# A nanobody against 8-oxo-dGTP diphosphatase

A tyrosine stood out from one helix of the target, offering both an aromatic face for packing and a hydroxyl for hydrogen bonding. The protein was 8-oxo-dGTP diphosphatase from Anaerobium acetethylicum, possibly a single domain of it, and the binder was a 118-residue nanobody. All structures and effects on binding described here came from computational prediction, and none was measured.

Target sequence: MSGMSRKNHQMVGGRLLQTNKRYSQLKERQKEKIGLWMYEATYEFYKEHRDLPKGKAQEEIIRSVYEHIEEAGIWIPFYEVKNRYHSKLNTILKHCKRELQE

Starting nanobody: QVKLEESGGGLVQAGGSLRLSCAASGSTGGIVLMGWFRQAPGKEREFVADIFLDSGRAYYADSVKGRFTIYRDNYKNTVYLQMNSLKPEDTAVYYCNARFLDSADEYWGQGTQVTVSS

This is the structural model for those sequences.
């Protein structure tokens, strides 16, 4: 069997991309930027609709975040971004639900 | 631990202006959003305005749009609320709030009183 790096890579548009790249393999600045895009997109949805994103709306947010990732030249599989979004969602939604502190 | 210190509250006549300040100190890394809520006597605390510290994108309650402006000092984790054309219904305790990217933690100041006399 060939080495794992050759098995887990694919040429796309002249770039050699790791097909099984994990979110944890991103640089810290990249993770911070993506996390901020997730937070901002979700918060914007909440402010515009006065409601929390569910189902299709979450998918639309994830896709919009992925467009920023692609524009920034960051490689990460889409499913890693989707999984990360869902892992952070409860935290973001708690912040969105603020009505009273007392 | 993060400490939020509000300042700039006071008594002002209707039509006047005030500027509130909120300075965050302590372990401020990871704060993504800062802003203001207010609570009038006998009412629920309500959102006024907030701003993303990185992008500078701001959001306002409908009742204050066009009269209030929130802005940030990128250098010191400080936000300001410029309040113009003040009305008696703006009378409230104004609370600074800070929210973090990677946790459910959020912090509140102790509040500063704004009183608008007719």
């Amino acid at each position: 069997m060939s080495g794992m790096s050759r098995k887990n890579h694919q040429m796309v548009g002249g770039r050699l991309l790791q097909t099984n790249k994990r979110y944890s393999q991103l640089k810290e600045r990249q993770k911070e930027k993506i996390g901020l895009w997730m937070y901002e997109a979700t918060y914007e949805f909440y402010k515009e609709h006065r409601d929390l994103p569910k189902g299709k709306a979450q998918e639309e947010i994830i896709r919009s975040v992925y467009e920023h990732i692609e524009e920034a030249g960051i490689w990460i599989p889409f499913y890693e971004v989707k999984n990360r979004y869902h892992s952070k969602l409860n935290t973001i939604l708690k912040h969105c639900k603020r009505e009273l502190q007392e | 631990q993060v400490k939020l210190e509000e300042s700039g509250g006071g008594l002002v006549q209707a039509g006047g202006s005030l500027r509130l300040s909120c300075a965050a100190s302590g372990s401020t890394g990871g704060i993504v959003l800062m802003g203001w809520f207010r609570q009038a006597p006998g009412k629920e605390r309500e959102f006024v305005a907030d701003i993303f510290l990185d992008s500078g994108r701001a959001y306002y309650a409908d009742s204050v749009k066009g009269r209030f402006t929130i802005y940030r000092d990128n250098y010191k984790n400080t936000v300001y609320l410029q309040m113009n054309s003040l009305k008696p219904e703006d009378t409230a305790v104004y609370y600074c709030n800070a929210r973090f990217l990677d946790s459910a933690d959020e912090y509140w100041g102790q509040g500063t009183q704004v009183t608008v006399s007719s």

Numbering runs sequentially along each chain, without an antibody scheme. The tyrosine was target Y43. At the start, the nanobody's CDR1 and CDR2 loops lay along its helix, while CDR3 reached toward a second helical stretch bearing target K88, H95 and R98. Each variant was made from, and compared with, the best design so far, called the reference.

## F100→L, A104→P and E106→D

This CDR3 triple mutant scored above the starting design and became the reference. Position 100 made only marginal contact as either residue. The backbone hydrogen bond at 104 moved from target H95 to R98, and the shorter acid at 106 kept its packing and salt bridge with target R98. Proline may have stiffened the loop usefully, but no single mutation could be credited.

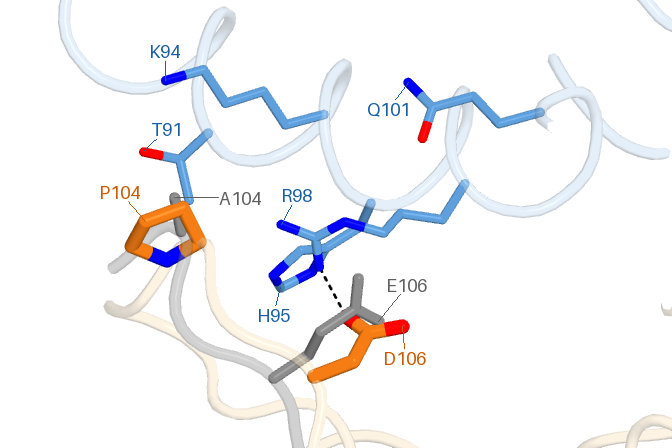
Close-up of A104→P and E106→D near target H95 and R98, with old side chains in gray, new ones in orange and target residues in blue. Only one of the repeated predictions is pictured each time, with dashes for its possible hydrogen bonds; a bond that most other predictions lack is treated as absent in the text.

## S103→D

Aspartate at CDR3 position 103 brought a predicted gain and was carried forward. Like the serine, it hydrogen-bonded to target H95 through its backbone. Neighboring P104 gained packing against target K94 and a backbone hydrogen bond to H95, while binder D54 lost a salt bridge with target K33. The benefit may have come from how the loop settled, since the new carboxylate found no direct partner.

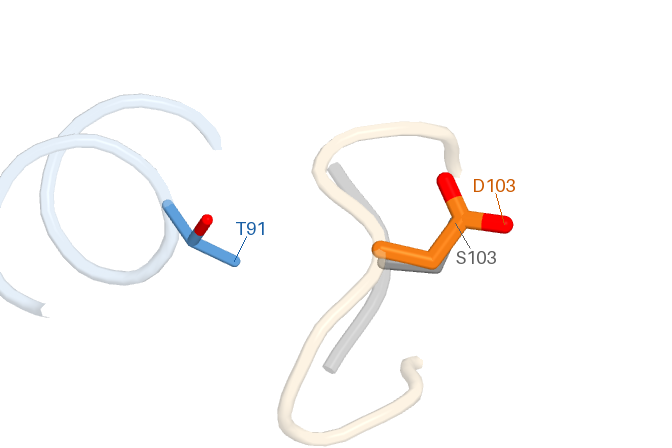
Close-up of S103→D with target T91.

## L33→T

The CDR1 mutation L33→T scored below the reference. Leucine had packed against target Y43, whereas threonine only grazed target Y39, and binder P104 also lost contact with target K94. The shorter, more polar side chain probably could not reach and cover the Y43 ring.

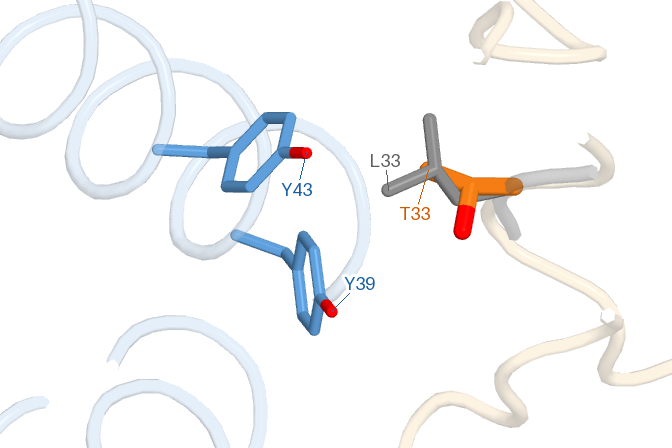
Close-up of L33→T with target Y39 and Y43.

## R57→G, P104→T and D106→A

Together these mutations caused a large predicted loss, and the variant could not be placed reliably on the target. In the reference, R57 of CDR2 formed a salt bridge with target E44, P104 lay against target K94 with backbone bonds to H95 and R98, and D106 paired with target R98. Removing charges from both loops while freeing the CDR3 backbone may have been too much, though the individual costs remained unknown.

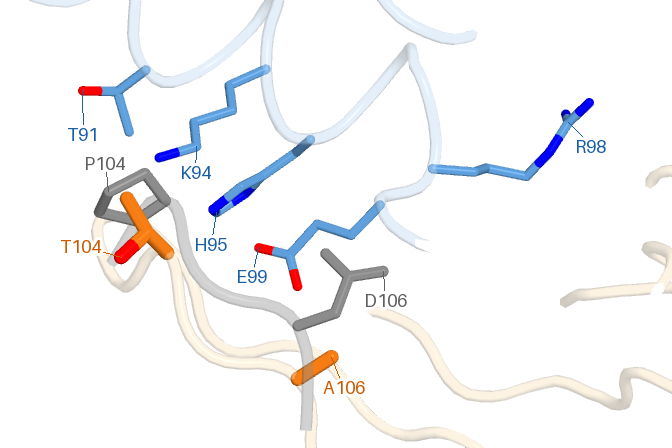
Close-up of P104→T and D106→A with target K94, H95 and R98.

## D50→Q, F52→W and Y59→S

This CDR2 variant fell far below the reference, with no dependable binding geometry. All three original residues had touched target Y43: D50 hydrogen-bonded to it, F52 packed against it along with target Y39 and E40, and Y59 lay against it and target K47. Glutamine removed a charge close to target E99, but any relief was presumably outweighed by disruption around the tyrosine.

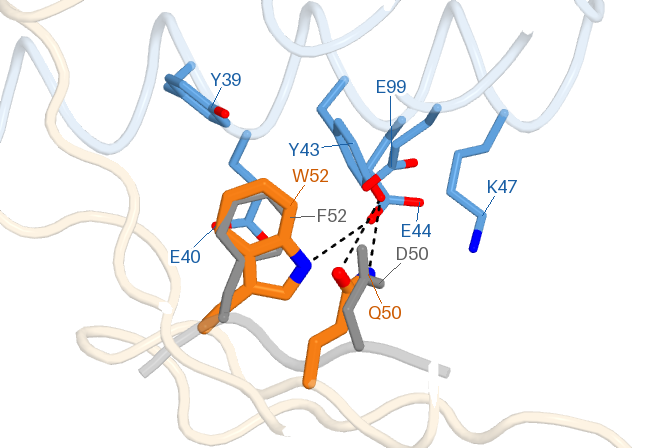
Close-up of F52→W and D50→Q with target Y39, E40, Y43 and E99.

## L101→F

A large predicted loss followed the exchange of leucine for phenylalanine in CDR3. Leucine had rested on target G35 and Y39, where the glycine's lack of a side chain left room on the helix. Phenylalanine kept those contacts and reached target K88 and I92 as well, but binder R99 lost packing with target E99, and P104 with target K94. The rigid ring may have displaced the rest of the loop, so that wider contact gave a poorer fit.

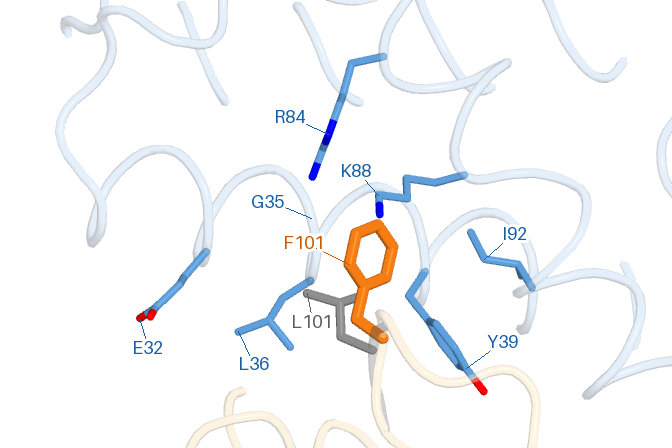
Close-up of L101→F with target G35, Y39, K88 and I92.

## R99→K, L101→F and D102→E

With these CDR3 mutations combined, the variant scored below the reference. Lysine kept the salt bridge to target E99 and packed on target Y39 and H95, but lacked arginine's hydrogen bond to the H95 backbone. F101 again reached target K88 and I92, while E102 lost the salt bridge to K88. Binder D54 regained its pairing with target K33. The loss was smaller than with L101→F alone, suggesting that the ring's cost depended on its neighbors.

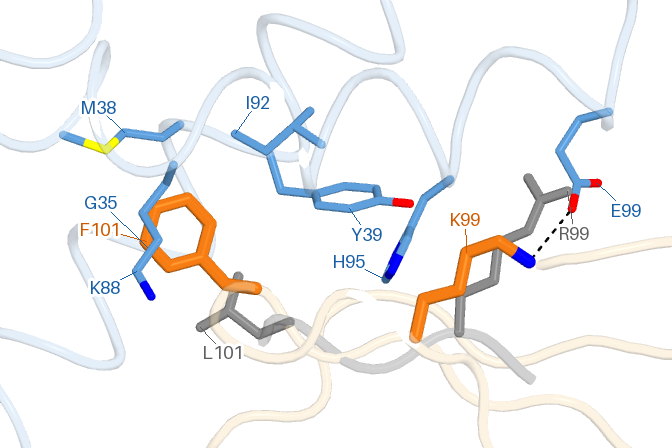
Close-up of L101→F and R99→K with target G35, Y39, H95 and E99.

## D102→E

On its own, D102→E scored level with the reference and was not kept. The longer acid merely brushed target K88, with which aspartate had formed a salt bridge. That pair apparently contributed little, as is common when water competes for surface charges.

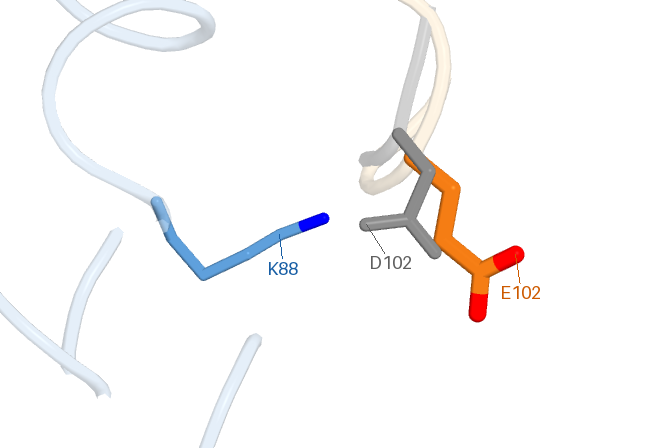
Close-up of D102→E with target K88.

## V32→I and S55→K

The pair yielded a predicted gain and became the new reference. In CDR1, isoleucine packed on target L36 and Y39 as valine had, with slightly more nonpolar bulk. In CDR2, serine's hydrogen bond to target E40 gave way to a lysine that packed against E40 and formed salt bridges with both E40 and E44. Binder D54 now sat near the like charge of target E40, and P104 lost its packing on target K94. Charge complementarity was a plausible source of the gain, although neither mutation was tested alone.

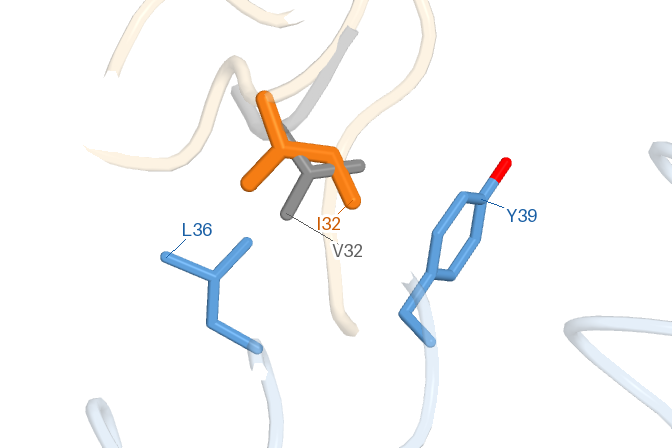
Close-up of V32→I with target L36 and Y39.

## L100→M, D102→E and D106→R

This CDR3 combination scored far below the reference, and its position on the target was uncertain. L100 had made little contact, and D102→E had been neutral by itself. Suspicion therefore fell on D106→R, which replaced the acidic partner of target R98 with another positive charge, but the variant did not isolate that effect.

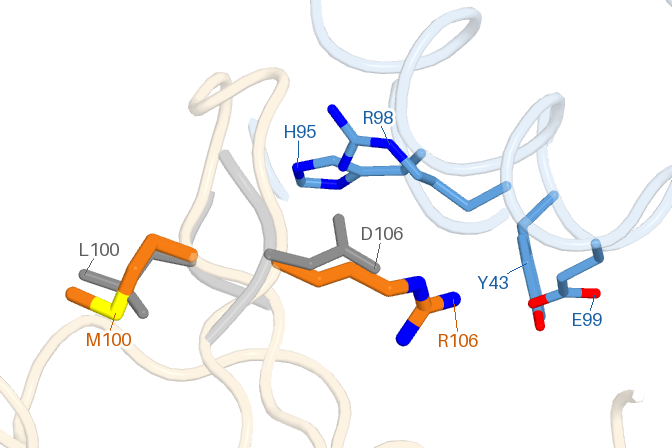
Close-up of D106→R and L100→M near target H95 and R98, with the variant laid onto the earlier design's pose.

## R99→N

Shortening CDR3 residue 99 to asparagine produced a large predicted loss. Arginine had packed on target H95, hydrogen-bonded to its backbone and formed a salt bridge with target E99. Asparagine kept the packing and bonded to target Y39, but gave up both other interactions. Target R98 lost its packing with binder D106 and acquired contacts with binder F37, D50 and N97. These evidently did not compensate, suggesting that the position needed length and positive charge.

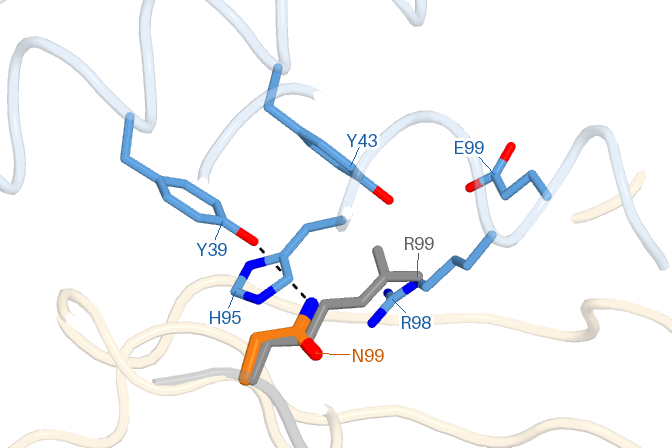
Close-up of R99→N with target Y39, H95, R98 and E99.

## P104→K

Lysine at CDR3 position 104 scored below the proline of the reference. Proline had packed on target T91 and made a backbone hydrogen bond to H95; lysine made a backbone bond to target R98 instead. Binder D106 lost its packing on R98, and new contacts elsewhere, including a hydrogen bond from binder R99 to target Y39, did not make up the difference. A flexible, positive residue probably suited this basic stretch less well than a compact ring.

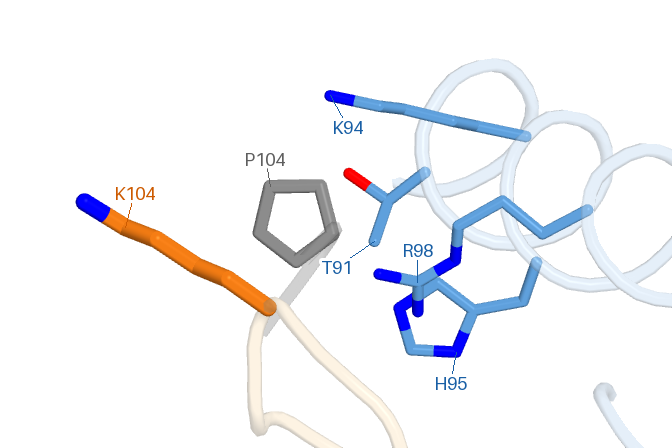
Close-up of P104→K with target T91, K94, H95 and R98.

## Y59→E

This CDR2 mutation led to a predicted loss. Tyrosine had packed against target Y43 and K47. Glutamate formed a hydrogen bond with the former and a salt bridge with the latter, but also approached the like charge of target E99. The whole nanobody shifted, taking binder L33 off target Y43 and framework F47 off target K47. The polar contacts seemed a poor exchange for the ring's broad surface.

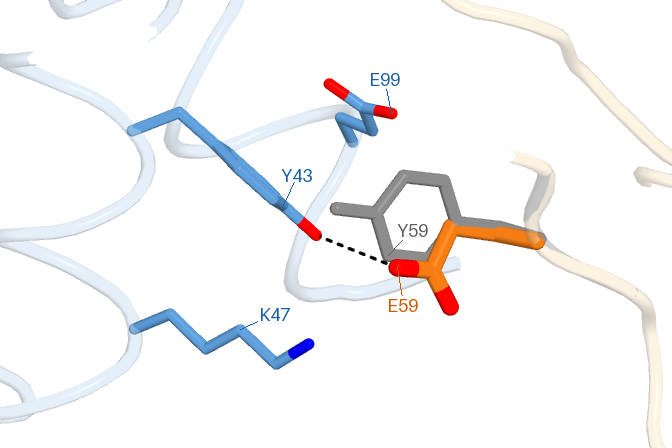
Close-up of Y59→E with target Y43, K47 and E99, with the old binder laid onto the new pose.

## D103→E

Lengthening this CDR3 acid left the score essentially unchanged, and aspartate stayed. The backbone hydrogen bond to target H95 persisted, although binder P104 lost its packing on target T91. A contact made through the main chain was understandably indifferent to an extra methylene.

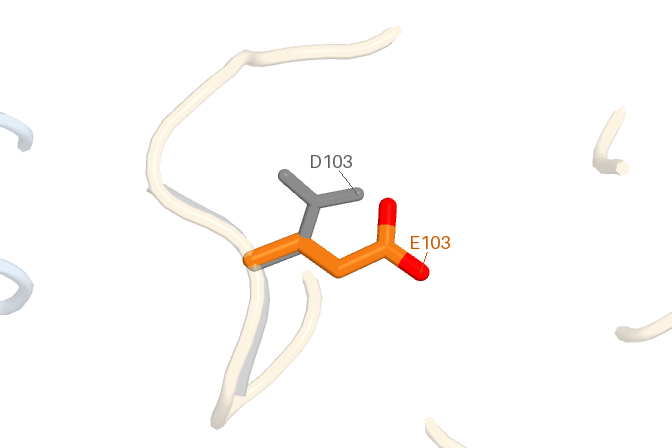
Close-up of D103→E, with no target residue near enough to be drawn.

## D102→G

Glycine at CDR3 position 102 gave neither a predicted gain nor a loss, and the reference stood. The salt bridge with target K88 vanished, leaving only a faint contact with target T91. As with glutamate, the result suggested that this bridge was dispensable.

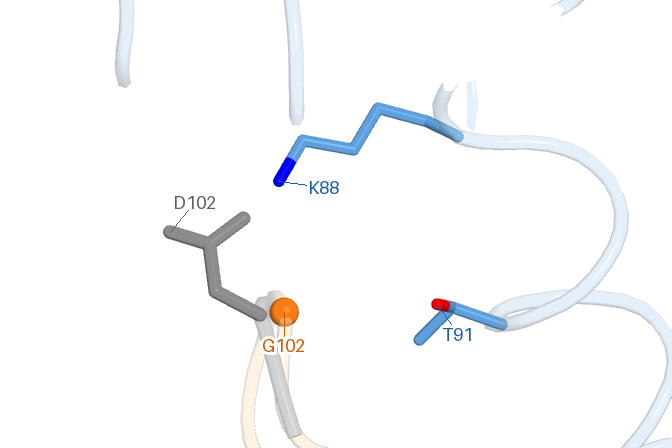
Close-up of D102→G with target K88 and T91.

## F52→I, D102→E and D106→T

These mutations brought a large predicted loss, and no trustworthy arrangement of the complex emerged. They removed the CDR2 ring that had covered target Y39, E40 and Y43, together with the CDR3 charge paired with target R98. Since D102→E alone had been tolerated, F52→I, D106→T or both were the likelier causes.

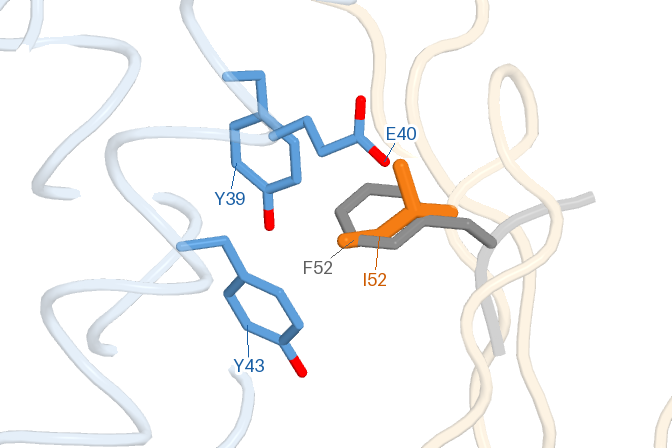
Close-up of F52→I with target Y39, E40 and Y43.

## L100→V, L101→N and D106→Y

This CDR3 variant scored far below the reference. V100 remained peripheral, while polar N101 gave up leucine's packing on target G35 and Y39. Y106 packed on target H95 and R98 and bonded to the H95 backbone, but could not supply the salt bridge. Binder R99 traded its own bond to that backbone for one to target Y43. Lost nonpolar packing and lost charge pairing could both have contributed.

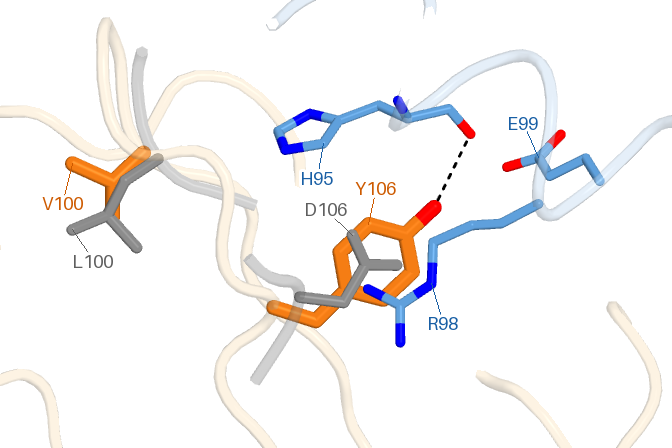
Close-up of D106→Y and L100→V with target H95, R98 and E99.

## The final design

The best design was the reference established by V32→I and S55→K, which also carried F100→L, S103→D, A104→P and E106→D. It scored far above the start, and its interface was predicted with confidence.

Final nanobody: QVKLEESGGGLVQAGGSLRLSCAASGSTGGIILMGWFRQAPGKEREFVADIFLDKGRAYYADSVKGRFTIYRDNYKNTVYLQMNSLKPEDTAVYYCNARLLDDPDDYWGQGTQVTVSS

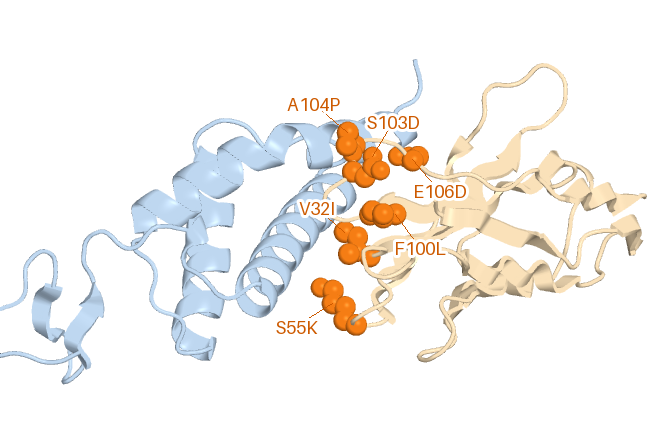
The whole final complex, with the target in pale blue, the binder in pale orange and side chains that differ from the start as orange spheres.

## What the target wanted from a binder

The predictions favored nonpolar cover for target Y39 and Y43, supplied by binder I32, L33, F52, Y59 and L101, with D50 hydrogen-bonding to Y43. Single mutations supported leucine at 33, tyrosine at 59 and leucine over phenylalanine at 101. The evidence for 32, 50 and 52 came only from combined mutations.

Around this core, the favored design matched charges: binder K55 faced target E40 and E44, binder R99 engaged target E99 and the H95 backbone, and binder D106 paired with target R98. Every variant that removed the acid at 106 scored far lower, though always with other changes present. In CDR3, the predictions preferred proline to lysine at 104 and either acid at 103, while position 102 tolerated even glycine.

The changes to avoid were small or charged replacements for the residues covering the tyrosines, extra bulk at 101, a short neutral residue at 99 and, more tentatively, positive charge near target R98. New contacts did not ensure a predicted gain when established packing and charge pairs were disturbed to make them.